Student: What are the two sequences?

Tutor: The target is a plasmid stabilization system protein from Archaeoglobaceae: MNEVLLHKRVVKFLDKLDKRRKESILKVLKSLENFPLIRADIKKIGNRTYRMRTGDLRIIFDYIKDEDKIFVKLVDFRGKVYKKM

The starting binder is a nanobody, numbered sequentially along its chain: QVQLQESGGGLVQAGGSLRLSCAASGNIDRGSTMGWYRQAPGKERELVASIAYFGFTNYADSVKGRFTISRDNAKNTVYLQMNSLKPEDTAVYYCAAANYTLISSRPPRESDFDYWGQGTQVTVSS

Folding the sequences together gives this model.
């Protein structure tokens, strides 16, 4: 079972959301404890980097297999093509 | 860039109480995980308590019900209230902080912490 760690920018993103939405997203992120044994729309996009799509969200995370560690780097709304602000 | 300064250690009789403080300087986010570790002579350093964003706390089994971790965001300070102290609580206590917030069910690993204080001695006499 993986450790799941959130980058500071992910915490900031979550803090801007209402309570219900924040709790919903946290549940999704916590499910990464069971990666890669989860059913989700996940694609490997780099050496250890993955993209998960769920609802209107895009989640970018690193999987460090030899340490059983997930490091969530970014959460944003899908379809953003400009720099996030 | 983050510096951690512990205070509140000292000599106390068994059954007594101490309150440890750890002031963080620099740009530490309230979302960061902070914790207290301790190391007794001849033993490996062990987690005592941690406090993470979203309400997660973890305690070593040996301190549950006796110790309480808390954080004052306005002062950027984490506290460890230690009650009903026992001689086996004797150790150097270290404050630690991570750049990340943990949301997993398991306790944080020592390697998750990026910043460490110098330590403060707690001695509990029988």
């Amino acid at each position: 079972m993986n450790e799941v760690l959130l980058h500071k920018r992910v915490v900031k993103f979550l803090d801007k959301l209402d309570k219900r939405r924040k709790e919903s997203i946290l549940k999704v992120l916590k499910s990464l404890e069971n990666f890669p044994l989860i059913r989700a729309d996940i694609k490997k996009i780099g050496n250890r980097t993955y993209r998960m799509r769920t609802g209107d969200l895009r989640i970018i995370f690193d999987y460090i297999k030899d340490e059983d560690k997930i490091f969530v780097k970014l959460v944003d709304f899908r379809g953003k093509v400009y720099k996030k602000m | 860039q983050v510096q951690l300064q512990e205070s509140g250690g000292g000599l106390v009789q068994a059954g007594g109480s101490l309150r440890l403080s750890c002031a963080a300087s620099g740009n530490i986010d309230r979302g960061s995980t902070m914790g207290w570790y301790r190391q007794a002579p001849g033993k490996e350093r062990e987690l005592v308590a941690s406090i993470a964003y979203f309400g997660f706390t973890n305690y070593a089994d040996s301190v549950k019900g006796r110790f309480t971790i808390s954080r004052d965001n306005a002062k950027n300070t984490v506290y460890l209230q230690m009650n009903s102290l026992k001689p086996e609580d004797t150790a150097v206590y270290y404050c630690a902080a991570a750049n990340y917030t943990l949301i997993s069910s398991r306790p944080p690993r020592e390697s998750d912490f990026d910043y460490w204080g110098q330590g403060t001695q707690v001695t509990v006499s029988s």

Student: Where does it sit?

Tutor: The binder's CDR3 runs along a target strand, pairing backbones with V4 and L6, and reaches the target's K69 and F71. CDR1 and CDR2 meet the helical surface around the target's K8, V11, D15 and L26. All structures and outcomes here are model predictions, so experiments might show something different.

Student: Would Y53H, in CDR2, count as an affinity-maturing edit?

Tutor: No, predicted affinity stays flat. Like tyrosine, histidine rests against the target's V11 and D15 and hydrogen bonds to D15, so either polar ring seems to serve. We keep the starting design as the current lead.

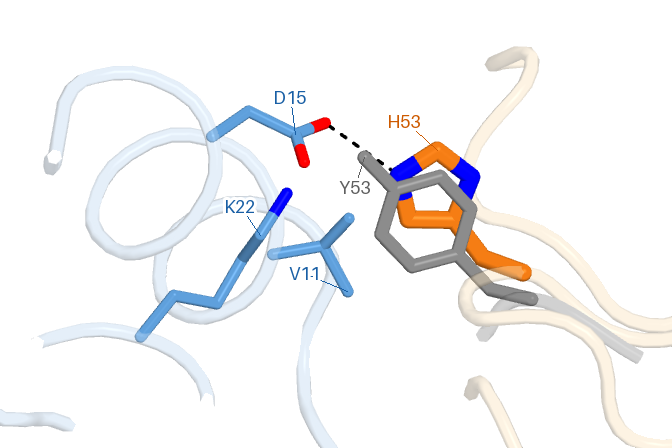
Y53H near the target's V11, D15 and K22, with the old side chain gray, the new one orange and target residues blue. These views use one predicted model apiece and draw its polar contacts as dashes; the text follows the consensus of the predictions, so the two can differ.

Student: Does S104T, in CDR3, leave binding intact?

Tutor: No, it impairs predicted binding. Serine lies against the target's E33, and threonine touches V4 as well. Despite that added contact, the extra methyl may be awkward so close to the strand.

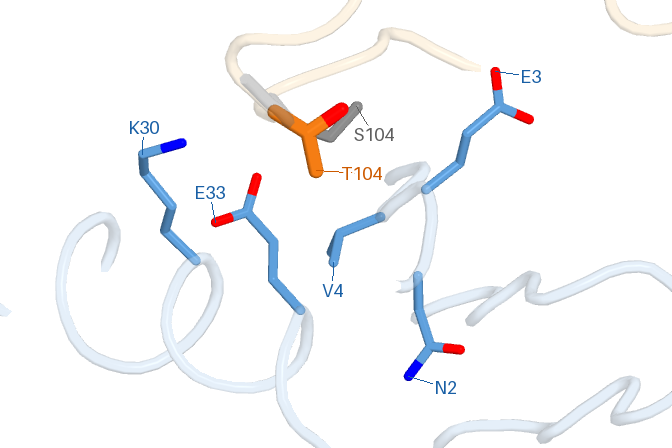
S104T beside the target's V4, K30 and E33.

Student: Is the binder worse than the current lead after F54Y, Y100F and P108H together?

Tutor: Yes, it is predicted to bind worse. In CDR2, Y54 trades the target's L6 for V11 and hydrogen bonds to D15. In CDR3, F100 adds contact with the target's L6, and H108 reaches L5. A hydroxyl may suit the largely greasy pocket around binder position 54 poorly, but no edit can be singled out.

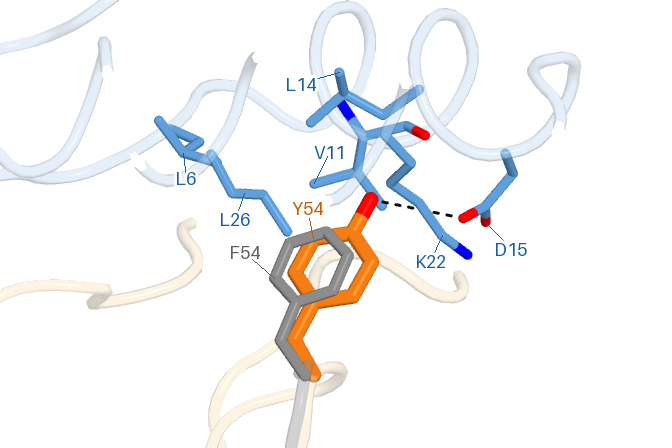
F54Y among the target's L6, V11, L14, D15, K22 and L26.

Student: Would Y100W, L102I and S111D, all in CDR3, mature affinity?

Tutor: Yes, predicted affinity improves, and this becomes the current lead. Tryptophan keeps tyrosine's contacts with the target's L5, H7 and F71 and adds L6. Isoleucine sits on the target's L5, as leucine does. Serine has no steady partner, whereas D111 forms a salt bridge with the target's K69. The broader ring and the charge pair could both help, though this step cannot separate them.

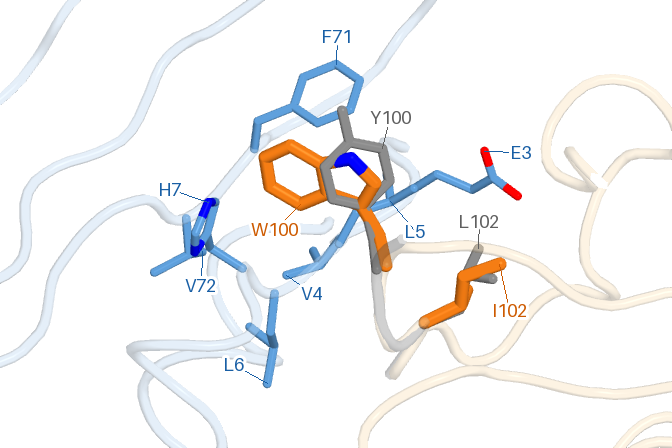
Y100W and L102I by the target's L5, L6, H7 and F71.

Student: Does binding survive I102V intact?

Tutor: No, modelled binding weakens. Valine still touches the target's L5, but with a carbon fewer it probably covers it less well. The binder's neighboring I103 also loses contact with the target's K30.

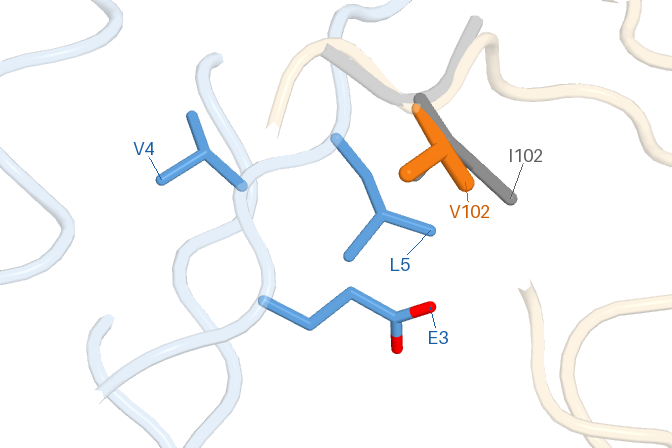
I102V alongside the target's E3, V4 and L5.

Student: Does I103F make a worse binder than the current lead?

Tutor: No, it is expected to bind about the same. Phenylalanine keeps the backbone hydrogen bond to the target's V4 and the packing against L6, L26, L29 and K30, but gives up packing on V4. This hydrophobic patch appears to accept either shape. Isoleucine stays.

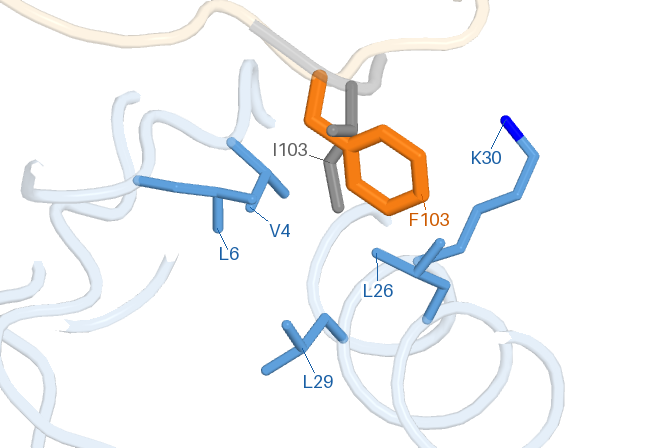
I103F amid the target's V4, L6, L26, L29 and K30.

Student: Would I102L, S105N and P107G mature affinity?

Tutor: No, they erode predicted affinity. Leucine touches the target's E3 as well as L5. Asparagine keeps serine's hydrogen bond to the target's K30 and its backbone bond to E33, but loses the side-chain bond to E33. Binder position 107 only grazes the target either way. The lost bond or a floppier loop could be responsible.

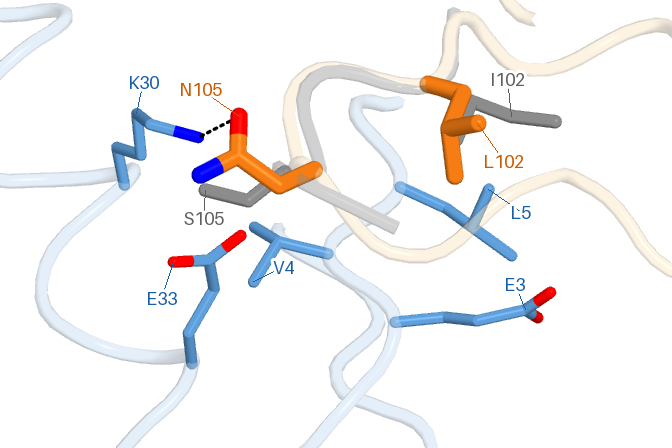
I102L and S105N with the target's E3, L5, K30 and E33.

Student: Does D112E, in CDR3, leave binding intact?

Tutor: No, predicted binding falls sharply. Both acids form a salt bridge with the target's K69 while lying near its like-charged E3. With the longer glutamate, however, the binder's R109 loses its packing on the target's E3 and its hydrogen bond to the E67 backbone. The extra length may disturb this cluster of charges.

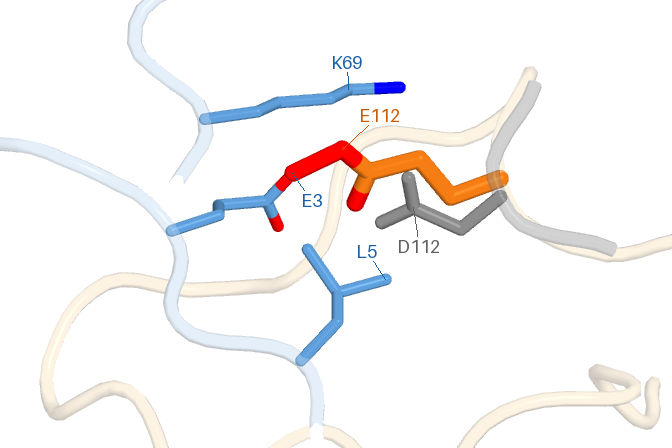
D112E near the target's E3, L5 and K69.

Student: Is the binder worse after A98S, early in CDR3?

Tutor: No, it is predicted to bind better, and the edit joins the current lead. Neither residue steadily touches the target, so the contacts don't explain the gain. An effect on loop shape is one possibility.

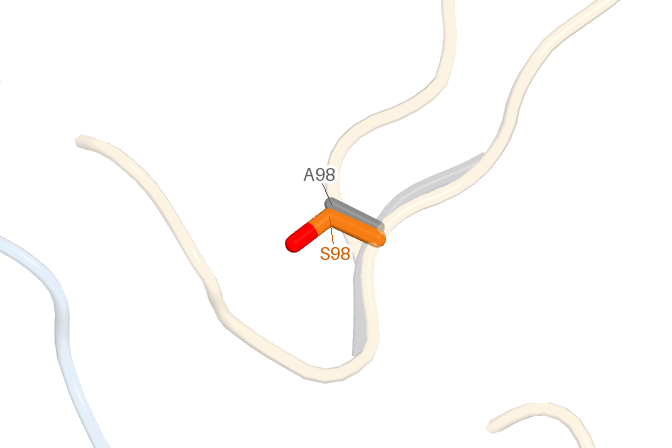
A98S, with no target residue close enough to be drawn.

Student: Would G31L, S105A and P108G be affinity-maturing?

Tutor: No, computed affinity drops steeply. Binder positions 31, in CDR1, and 108 merely brush the target before and after. Alanine lacks serine's hydroxyl, so the side-chain hydrogen bonds to the target's K30 and E33 vanish, leaving the backbone bond to E33. That is a plausible cause, but replacing a glycine and a proline could also reshape the loops.

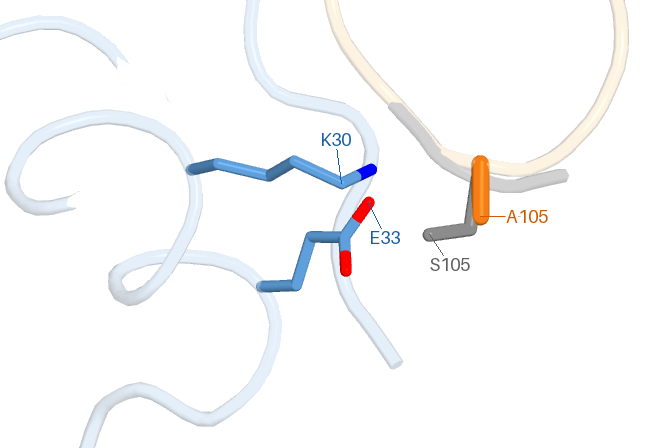
S105A facing the target's K30 and E33.

Student: Does S32L, in CDR1, leave binding unharmed?

Tutor: No, it impairs modelled binding. Neither side chain has a steady target partner, so the effect is presumably indirect. The binder's R30 gains a salt bridge with the target's D15, while its T101 loses contact with V11 and its R109 loses a backbone hydrogen bond to E3.

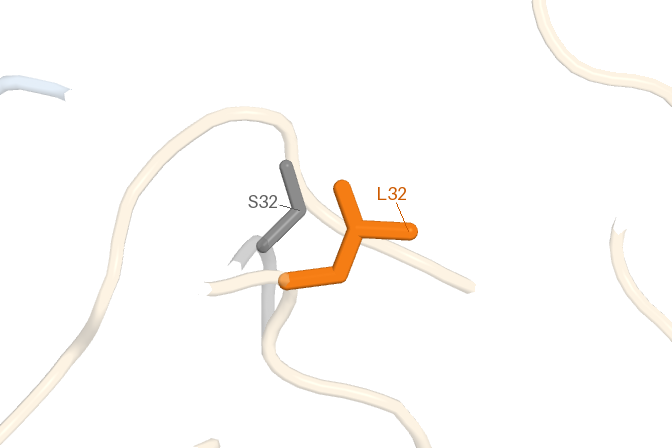
S32L, with no target residue near enough to show.

Student: Is the binder worse than the current lead after T101V, in CDR3?

Tutor: Yes, it is expected to bind worse. Both residues pair backbones with the target's L6 and lean on L6 and V11. The contacts offer little explanation, but swapping a hydroxyl for a methyl suggests that polarity matters here.

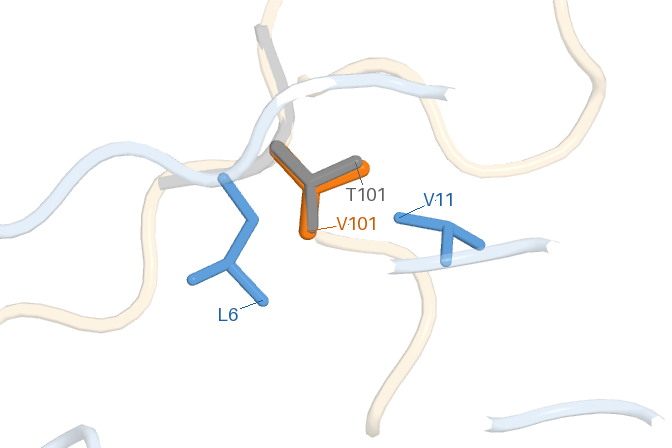
T101V against the target's L6 and V11.

Student: Would W100R, T101D and P107L mature affinity?

Tutor: No, predicted affinity holds level. Arginine retains the target's L5 and F71 but lets go of L6 and H7. Aspartate keeps the backbone bond to the target's L6 without threonine's packing, and L107 scarcely reaches the target. The binder's D111 also loses its salt bridge to the target's K69. Something may offset these losses, but the contacts don't clearly show what. We carry none of these edits forward.

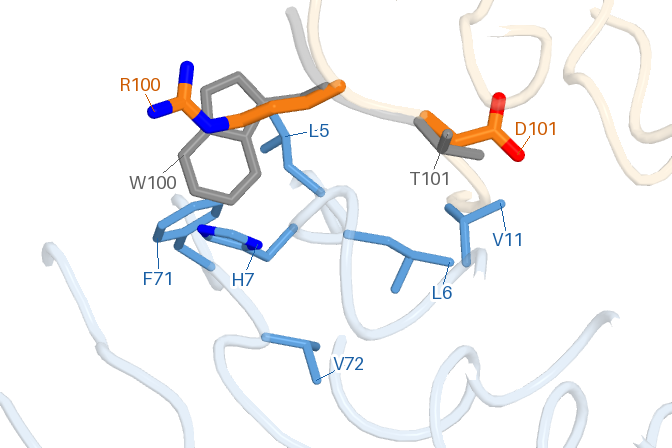
W100R and T101D by the target's L5, L6, H7, V11 and F71.

Student: Does S104N leave binding intact?

Tutor: No, predicted binding is far weaker. In the current lead, serine touches the target's E3 and hydrogen bonds to the V4 backbone. Asparagine keeps that bond, adds others to the target's N2 backbone and E33, and touches K30. But the binder's S105 loses its bond to the target's K30, and its F54 loses contact with L14. The larger residue may win its contacts by displacing better ones.

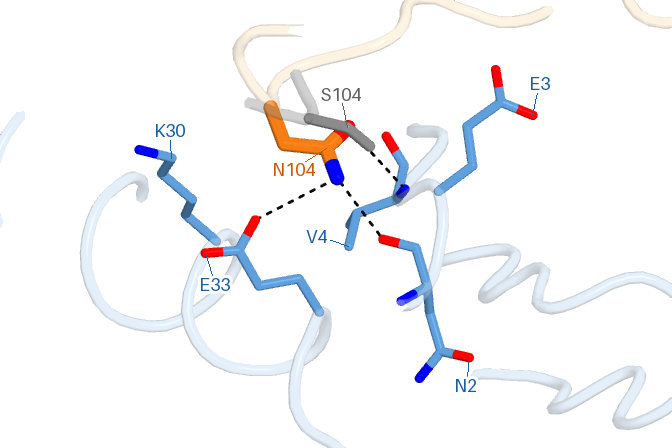
S104N among the target's N2, V4, K30 and E33.

Student: Is it a worse binder after T101E?

Tutor: No, it is predicted to bind better and becomes the current lead. Glutamate preserves the backbone pairing with the target's L6 and the packing on L6 and V11. Elsewhere, the binder's D29 gains a salt bridge to the target's K12, and its I103 regains contact with L26. Glutamate's carbon chain may supply the packing while its charge suits the lysine-rich helix nearby.

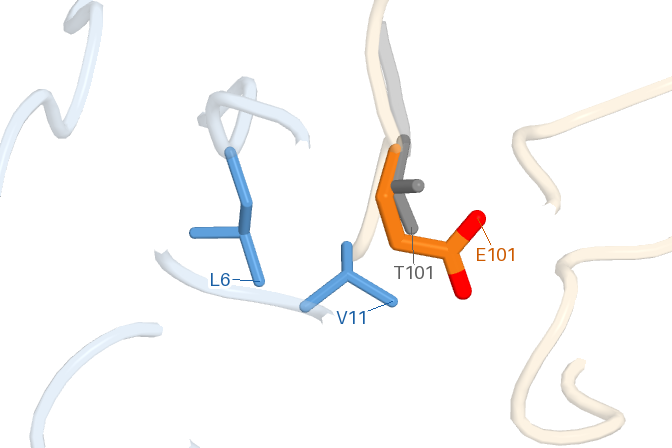
T101E next to the target's L6 and V11.

Student: Would S104Q count as affinity-maturing?

Tutor: No, it lowers predicted affinity. Glutamine gives up serine's contact with the target's E3 and its bond to the V4 backbone, and only skims K30 and E33. Together with threonine and asparagine, it suggests this position has little room to grow.

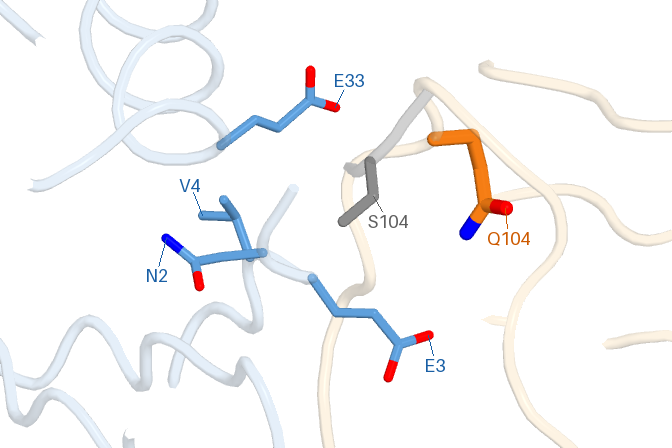
S104Q near the target's N2, E3, V4 and E33.

Student: Does E101L leave binding intact?

Tutor: No, it severely impairs modelled binding. Leucine makes the same contacts with the target's L6 and V11, but the salt bridge between the binder's D29 and the target's K12 disappears. As with valine, a purely hydrophobic side chain seems a poor match, despite its greasy neighbors.

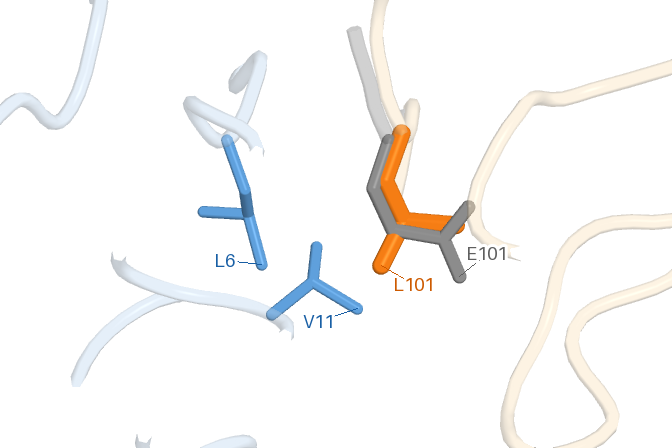
E101L beside the target's L6 and V11.

Student: Is the binder worse than the current lead after R30L, in CDR1?

Tutor: No, it is expected to bind about the same. Arginine lies on the target's V11 and K12 and forms a salt bridge with D15, while leucine makes no steady contact. That bridge may be worth little, or a new one between the binder's R109 and the target's E3 may compensate. Arginine stays.

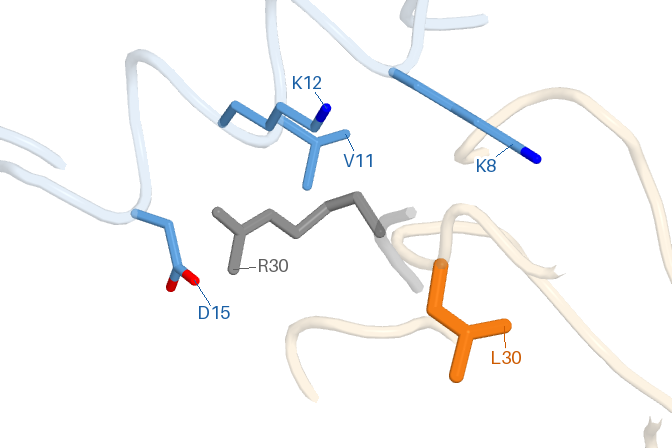
R30L near the target's K8, V11, K12 and D15.

Student: Would W100K mature affinity?

Tutor: No, it erodes computed affinity. Lysine reaches the target's L5 and F71 but loses L6 and H7, and the binder's D29 parts from the target's K12. A slim chain probably covers this surface less well than a ring, though arginine is tolerated in combination with other edits.

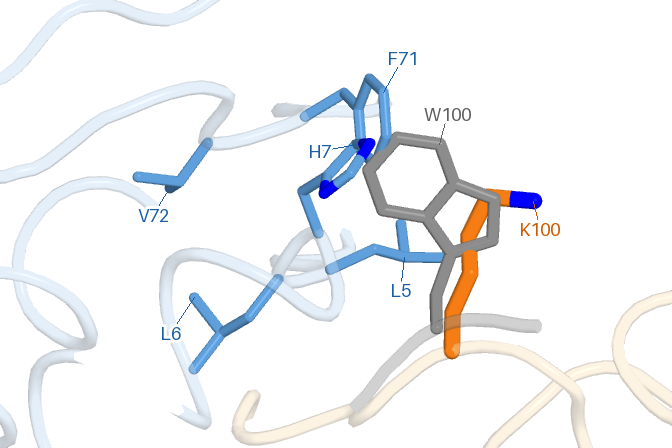
W100K by the target's L5, L6, H7 and F71.

Student: Which design is best overall?

Tutor: The one carrying A98S, Y100W, T101E, L102I and S111D, which is predicted to bind far better than the start: QVQLQESGGGLVQAGGSLRLSCAASGNIDRGSTMGWYRQAPGKERELVASIAYFGFTNYADSVKGRFTISRDNAKNTVYLQMNSLKPEDTAVYYCAASNWEIISSRPPREDDFDYWGQGTQVTVSS

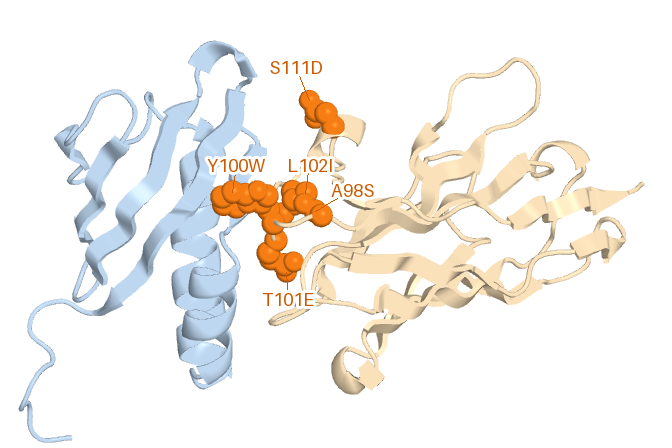
The final complex, with the target pale blue, the binder pale orange and side chains that differ from the start as orange spheres.

Student: So what does this target want from a binder?

Tutor: The predictions favor a CDR3 whose positions 101 and 103 pair backbones with the target's L6 and V4. Along that stretch they favor tryptophan at 100 over the target's L5, H7 and F71, glutamate at 101, isoleucine at 102, and isoleucine or phenylalanine at 103 against the target's L26 and L29. Serine suits binder position 104, and probably 105, where it bonds to the target's K30 and E33. Aspartates at 111 and 112 meet the target's K69, and serine at 98 helps without steady contact.

In CDR2, the favored design keeps F54 against the target's L14 and L26, while position 53 accepts tyrosine or histidine beside the target's D15. The predictions disfavor enlarging the binder's 104, lengthening 112, shrinking 102, placing a purely hydrophobic residue at 101, or putting leucine at 32 or lysine at 100.